Client: The target is the polymer-forming cytoskeletal protein from Rhizobium.

Target sequence: MDDLNANIDGSIVLDRDVRFFGSVAGTLTVPAGRRFELHGSVGKDLIVEKGAAAIVAGIVHGTLINKGGDVLLTGVAERLEDRDPARPTRREAVS

Starting minibinder: MKKVLKEALEFYARNASPEQRRELASPRGLEFIRELAREDGYSDEVARRLLRELKKVKGSSKAQSGQIRQLFRSLIRLFIRIIAQ

Co-folded model of the target and the binder:
């Protein structure tokens, strides 16, 4: 898993496993088969495809869209959209 | 909105360094929040409400402060949007 600390002005679709500490102005997509850790920020949406895995420890200014991946949300997303009821986004929440 | 505000406040509590908390509580901190609020079309009242909420937060001396240092502006902008709703 590669550590990446960059400021990306647009949107990106991952082509490798990344631990991200920078910022993305647009939307970041985690394709099937990829692992992702967000420690930075996403300016719009974070899309996690079915078959992907993500730990969201940073900030999503738009919607965290979980299409059926293995997603743990310990950071903050302004909106959360679970599109596969069988695989909802998990939280490290205390009720 | 109550839910996301609680989550954002908990994130701030876990991650804000003592230095960041002191800076935010200073007059420069309020000015910074006001500037960010104005950029997004929100009033000075929103900035003051946010500062009041952040002052209530007890931080952790064990916070992993390195992570929020890069995120500080983004976190404040998120708070502003939440408070303004």
């Amino acid at each position: 898993m590669d550590d990446l600390n960059a400021n990306i002005d647009g949107s990106i679709v991952l082509d490798r496993d990344v631990r991200f500490f920078g910022s993305v102005a647009g939307t970041l997509t985690v394709p099937a088969g990829r692992r992702f850790e967000l420690h930075g920020s996403v300016g719009k949406d974070l899309i996690v495809e079915k078959g992907a895995a993500a730990i969201v420890a940073g900030i999503v200014h738009g919607t965290l869209i979980n299409k059926g991946g293995d997603v743990l949300l310990t950071g903050v997303a302004e909106r959360l959209e679970d599109r596969d009821p069988a695989r909802p986004t998990r939280r490290e929440a205390v009720s | 909105m109550k839910k996301v505000l609680k989550e954002a406040l908990e994130f701030y509590a876990r991650n804000a360094s003592p230095e960041q908390r002191r800076e935010l509580a200073s007059p420069r901190g309020l000015e910074f929040i006001r500037e960010l609020a104005r950029e997004d079309g929100y009033s000075d009242e929103v900035a003051r409400r946010l500062l009041r909420e952040l002052k209530k937060v007890k931080g952790s001396s064990k916070a992993q402060s390195g992570q929020i240092r890069q995120l500080f502006r983004s976190l404040i902008r998120l708070f502003i949007r939440i408070i303004a709703q």

Consultant: All structures and binding effects here are computed predictions, not measurements.

Client: In the first trial, is swapping the binder's K to D at position 3 and S to Y at position 74 likely to strengthen binding?

Consultant: No, it probably weakens it greatly. The binder's K3, in helix 1, starts near the similarly charged target R91, while its S74, in helix 5, grazes target S41, I59 and H61. The variant has no reliable placement. Aspartate should suit a nearby arginine, so crowding by tyrosine is my suspicion, though neither swap is isolated.

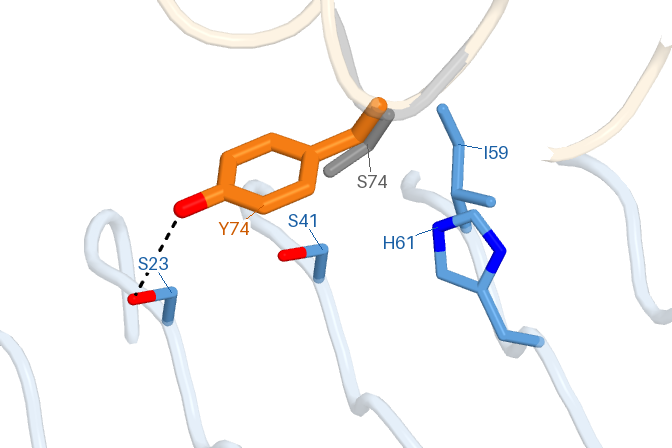
S to Y at position 74 beside target S41, I59 and H61, with the old side chain gray, the new one orange and target residues blue. Each close-up shows one of several predicted models, with close polar atoms joined by dashes; some don't hold up in repeat predictions, and the text doesn't count them.

Client: Where does A to I at position 8 with F to N at position 11 land relative to the running best?

Consultant: Far below the starting design, by prediction. In helix 1, A8 brushes target V76, and the F11 ring lies against target I59, G75 and V76. No clear binding arrangement emerges afterward, perhaps because small, polar asparagine cannot cover that surface.

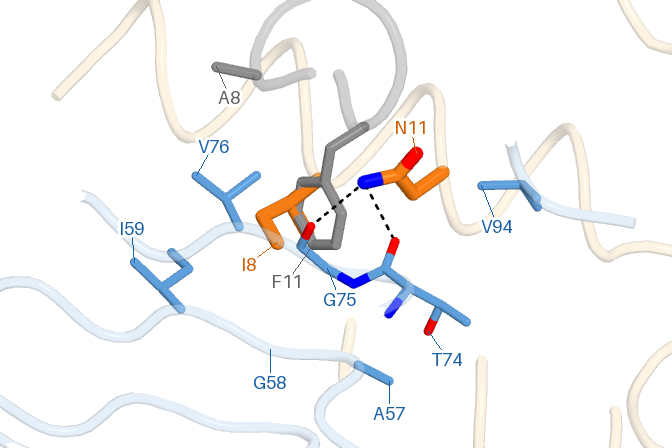
F to N at position 11 and A to I at position 8, near target I59, G75 and V76.

Client: Is L to F at position 75 with Q to N at position 85 likely to make the binder stickier?

Consultant: No, likely less sticky. Both leucine and phenylalanine rest on target I59, and the binder's terminal residue skims target E78 either way. These contacts don't explain the decline.

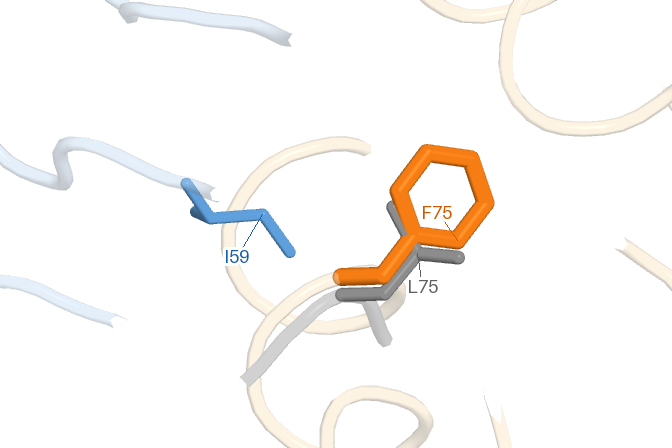
L to F at position 75 beside target I59.

Client: Does Q to V at position 70 with S to N at position 74 reduce affinity?

Consultant: Yes, it reduces predicted affinity. The binder's N74 hydrogen-bonds to target S41 and leans on target H61, and its R81 gains a bond to that histidine's backbone. Valine, however, gives up glutamine's light contact with target N5 and F21. New hydrogen bonds may not repay the cost of taking polar groups out of water.

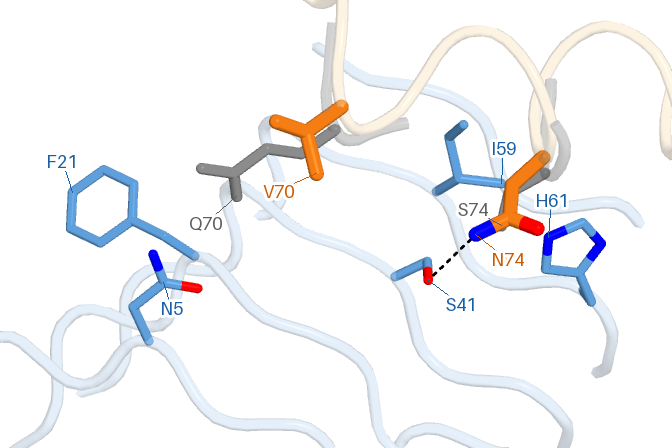
S to N at position 74 and Q to V at position 70, with target N5, F21, S41 and H61.

Client: Is I to Q at position 68 with R to K at position 81 likely to strengthen binding?

Consultant: Yes, likely, and both swaps carry forward into the running best. In a binder loop, Q68 lightly meets target N5 and F21, where isoleucine had no lasting contact. In helix 5, K81 keeps arginine's packing and salt bridge with target E78, hydrogen-bonds to the target's H61 backbone, and here avoids the positive target R79. Binder Q70 also gains hydrogen bonds to target N7 and S23, and binder S74 to target H61. Either swap could be responsible.

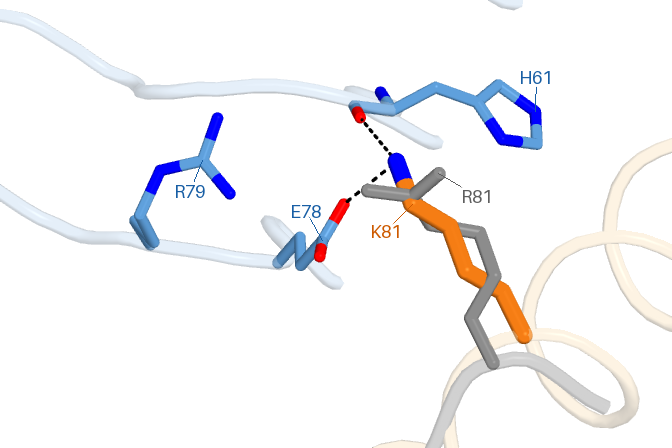
R to K at position 81 with target H61, E78 and R79.

Client: Where does A to W at position 8 with Q to V at position 68 land?

Consultant: It is predicted to fall far below the running best, with no dependable fit. The binder's A8 now nestles against target V76, where tryptophan may be too large. Valine also replaces the glutamine that reaches target N5 and F21.

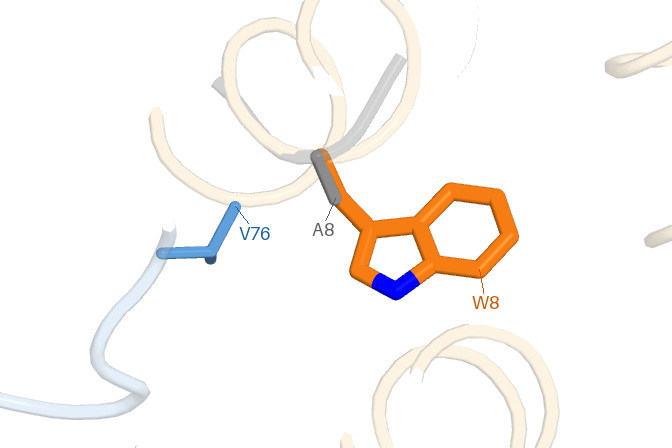
A to W at position 8 beside target V76, overlaid on the earlier design's pose.

Client: Is Q to V at position 70 with L to Q at position 75 likely to make it stickier?

Consultant: No, likely much less sticky, and its placement becomes uncertain. Valine's side chain cannot reproduce the hydrogen bonds to target N7 and S23, and polar glutamine is probably a poorer partner than leucine for target I59.

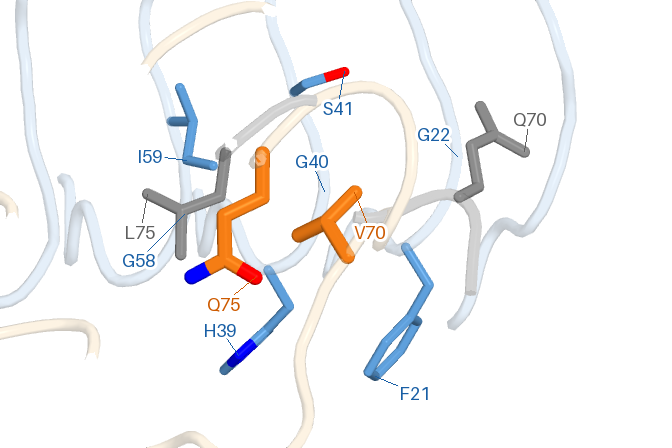
Q to V at position 70 and L to Q at position 75, overlaid on the earlier pose near target F21, G40 and I59.

Client: Does A to I at position 8 with L to H at position 71 reduce affinity?

Consultant: Yes, modelled affinity drops. Isoleucine keeps alanine's contact with target V76, and binder I82 gains one with target E78. In helix 5, L71 covers target G40 and I59; histidine instead sits against target G22 and G40 and hydrogen-bonds to the target's F21 backbone. Losing the nonpolar contact with I59 may outweigh those gains.

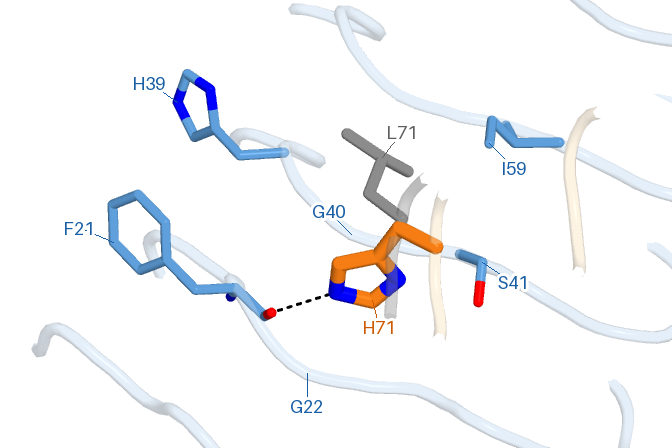
L to H at position 71 among target F21, G22, G40 and I59.

Client: Is L to D at position 71 with L to H at position 78 likely to strengthen binding?

Consultant: No, it probably weakens it severely, leaving no convincing complex. Binder L71 rests on target G40 and I59, and binder L78 on target V76 and E78. Burying charged or polar groups in their place is presumably costly.

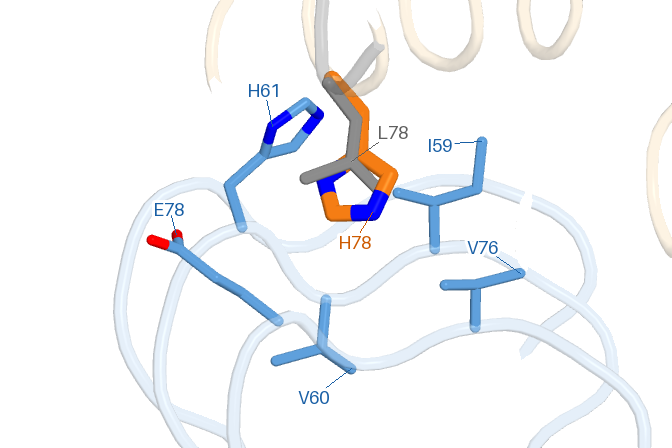
L to H at position 78 near target V76 and E78, overlaid on the earlier pose.

Client: Where does F to M at position 11 with L to Y at position 71 land?

Consultant: Far below the running best in the predictions, with its position on the target unresolved. Methionine is nonpolar but lacks the flat ring that covers target G75 and V76. Tyrosine may be too bulky for leucine's spot against target G40 and I59.

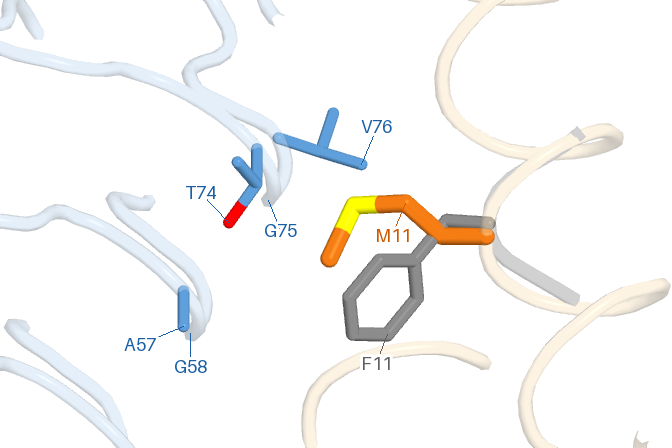
F to M at position 11 near target G75 and V76, overlaid on the earlier pose.

Client: Is R to A at position 14 with L to K at position 78 likely to make it stickier?

Consultant: No, likely far less sticky, and no trustworthy arrangement appears. Alanine removes the arginine in helix 1 that hydrogen-bonds to the target's T74 backbone. Lysine might seem a match for target E78, but the leucine it replaces also covers target V76, where a charge is probably unwelcome.

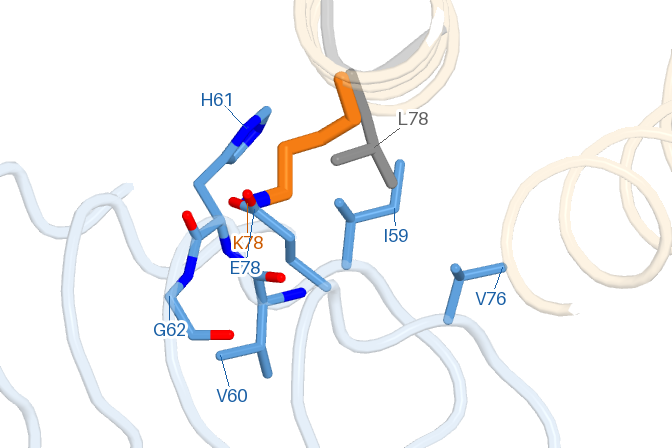
L to K at position 78 near target V76 and E78, overlaid on the earlier pose.

Client: Does F to S at position 11 with L to W at position 71 reduce affinity?

Consultant: Yes, expected affinity falls sharply, and the binder cannot be placed with confidence. Serine is probably too small to replace the ring on target G75 and V76, while tryptophan may overfill the space by target G40 and I59.

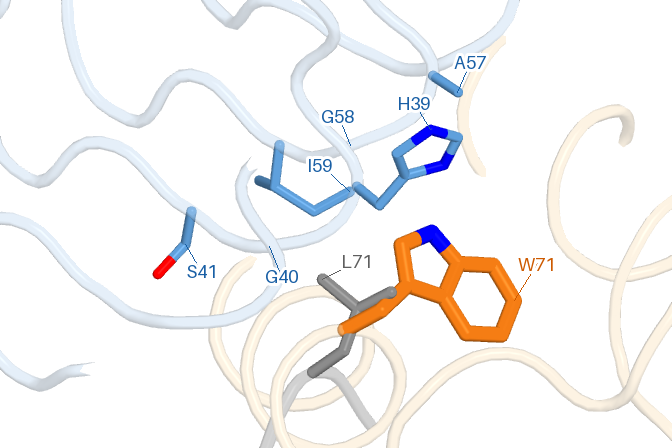
L to W at position 71 with target H39, G40 and I59.

Client: Is Q to L at position 67 with I to N at position 82 likely to strengthen binding?

Consultant: Yes, likely, so both swaps join the running best. In helix 5, N82 hydrogen-bonds to target E78, where isoleucine had no stable contact. Binder loop position 67 has no consistent partner before or after. The gain comes despite losing binder A8's contact with target V76 and binder K81's bond to the target's H61 backbone. The amide pairing with a carboxylate is a plausible cause, though the leucine could contribute indirectly.

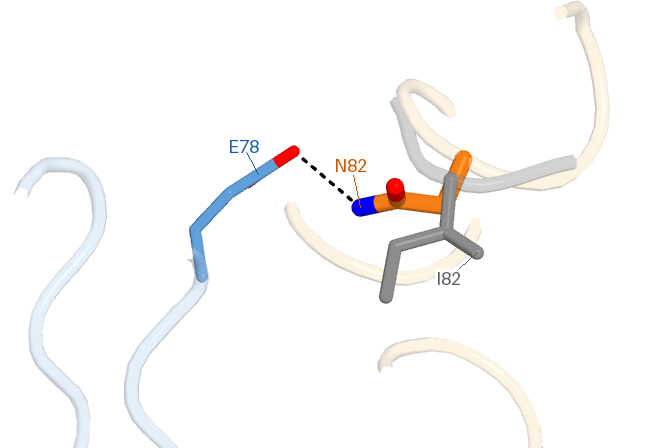
I to N at position 82 beside target E78.

Client: Where does F to H at position 11 with R to A at position 14 land?

Consultant: Far below the running best, as computed. Histidine keeps contact with target V76 and bonds to the target's T74 backbone, but loses phenylalanine's packing on target G75. Alanine gives up arginine's own bond to that backbone. The more polar ring apparently cannot stand in for both residues.

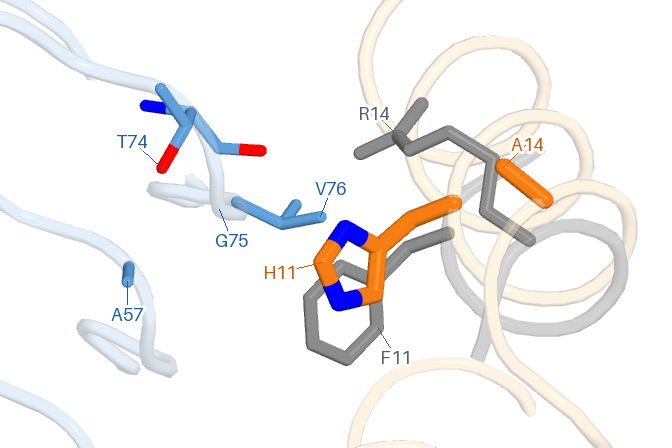
F to H at position 11 and R to A at position 14, with target T74, G75 and V76.

Client: Is E to K at position 7 with N to S at position 82 likely to make it stickier?

Consultant: No, likely less sticky. In helix 1, E7's salt bridge with target R91 becomes a meeting of positive charges, although binder K3 is no longer near that arginine. The shorter serine loses the bond to target E78. Both losses plausibly matter.

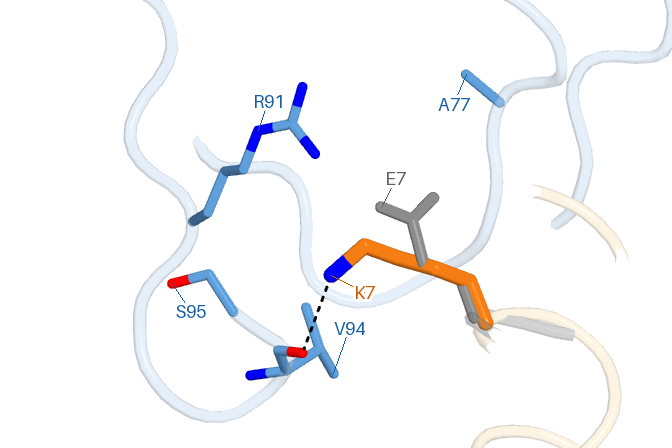
E to K at position 7 with target A77, R91 and V94.

Client: Does V to R at position 4 with K to A at position 81 reduce affinity?

Consultant: Yes, a large reduction is predicted, with no well-defined complex. V4, in helix 1, and K81, in helix 5, both press against target E78. Alanine cannot keep lysine's salt bridge, though it removes a charge that is again near target R79. Arginine could pair with glutamate in principle, but may not fit valine's space.

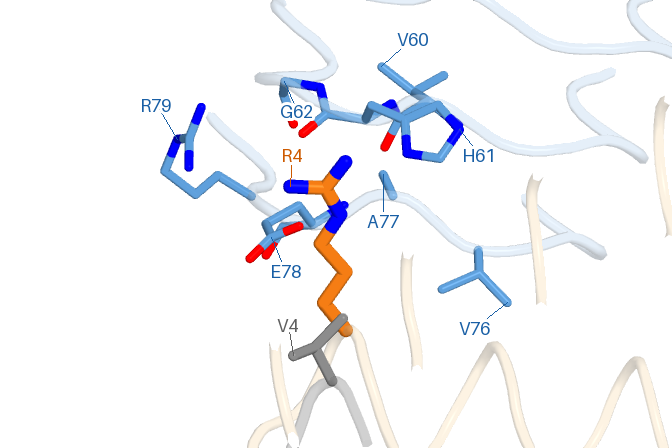
V to R at position 4 near target E78 and R79, overlaid on the earlier pose.

Client: Is V to I at position 4 with L to D at position 30 likely to strengthen binding?

Consultant: No, it probably weakens it. Isoleucine retains valine's contact with target E78, and binder E10 gains one with target V94, so the contacts offer no clear reason. Position 30, in helix 3, has no steady target partner either way; aspartate there might unsettle the binder's own fold.

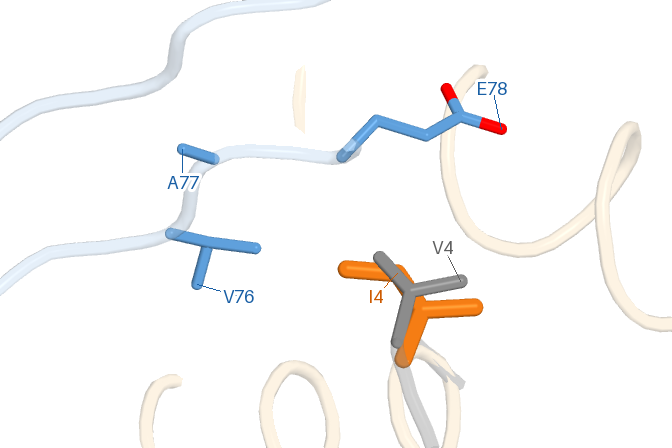
V to I at position 4 with target V76, A77 and E78.

Client: Where does F to W at position 11 with S to F at position 74 land?

Consultant: The prediction puts it far below the running best, without a credible docking position. Binder F11 lies on target G75 and V76, while binder S74 only skims target S41, I59 and H61. Enlarging both side chains may hold the helices off the target.

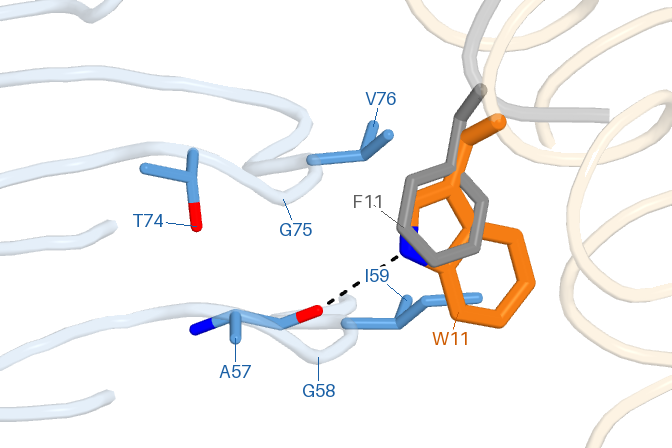
F to W at position 11 with target I59, G75 and V76.

Client: Which design is best overall?

Consultant: The one carrying Q to L at position 67, I to Q at position 68, R to K at position 81 and I to N at position 82. It is predicted to bind far better than the start, with a confidently modelled interface.

Final sequence: MKKVLKEALEFYARNASPEQRRELASPRGLEFIRELAREDGYSDEVARRLLRELKKVKGSSKAQSGLQRQLFRSLIRLFIKNIAQ

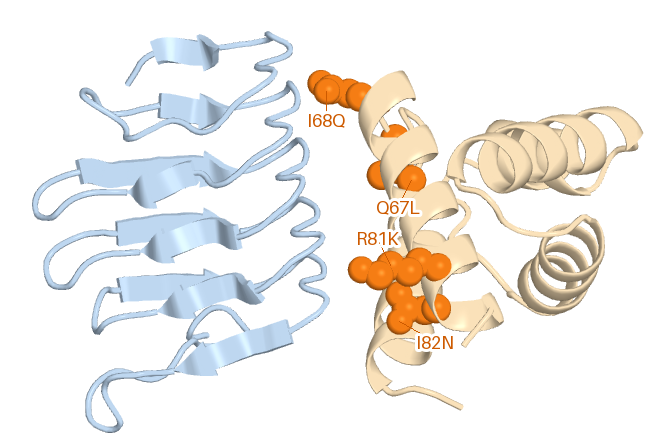
The final complex, with the target pale blue, the binder pale orange and side chains that differ from the start as orange spheres.

Client: What does this target want from a binder?

Consultant: The predictions favor a closely fitted nonpolar center: binder F11 on target G75 and V76, leucines at 71 and 75 on target I59, and leucine at 78 on target V76 and E78. That glutamate also takes packing from binder V4, a salt bridge from binder K81 and a hydrogen bond from binder N82. Around these, they favor an acid at 7 for target R91, arginine at 14 for the target's T74 backbone, and glutamine at 68 against target F21.

They disfavor replacing the binder's F11, making its central leucines polar or aromatic, enlarging positions 4, 8 or 74, and reversing the charge at 7. Because the swaps come in pairs, each preference is an inference, but trading nonpolar packing for a new hydrogen bond looks like a poor bargain on this surface.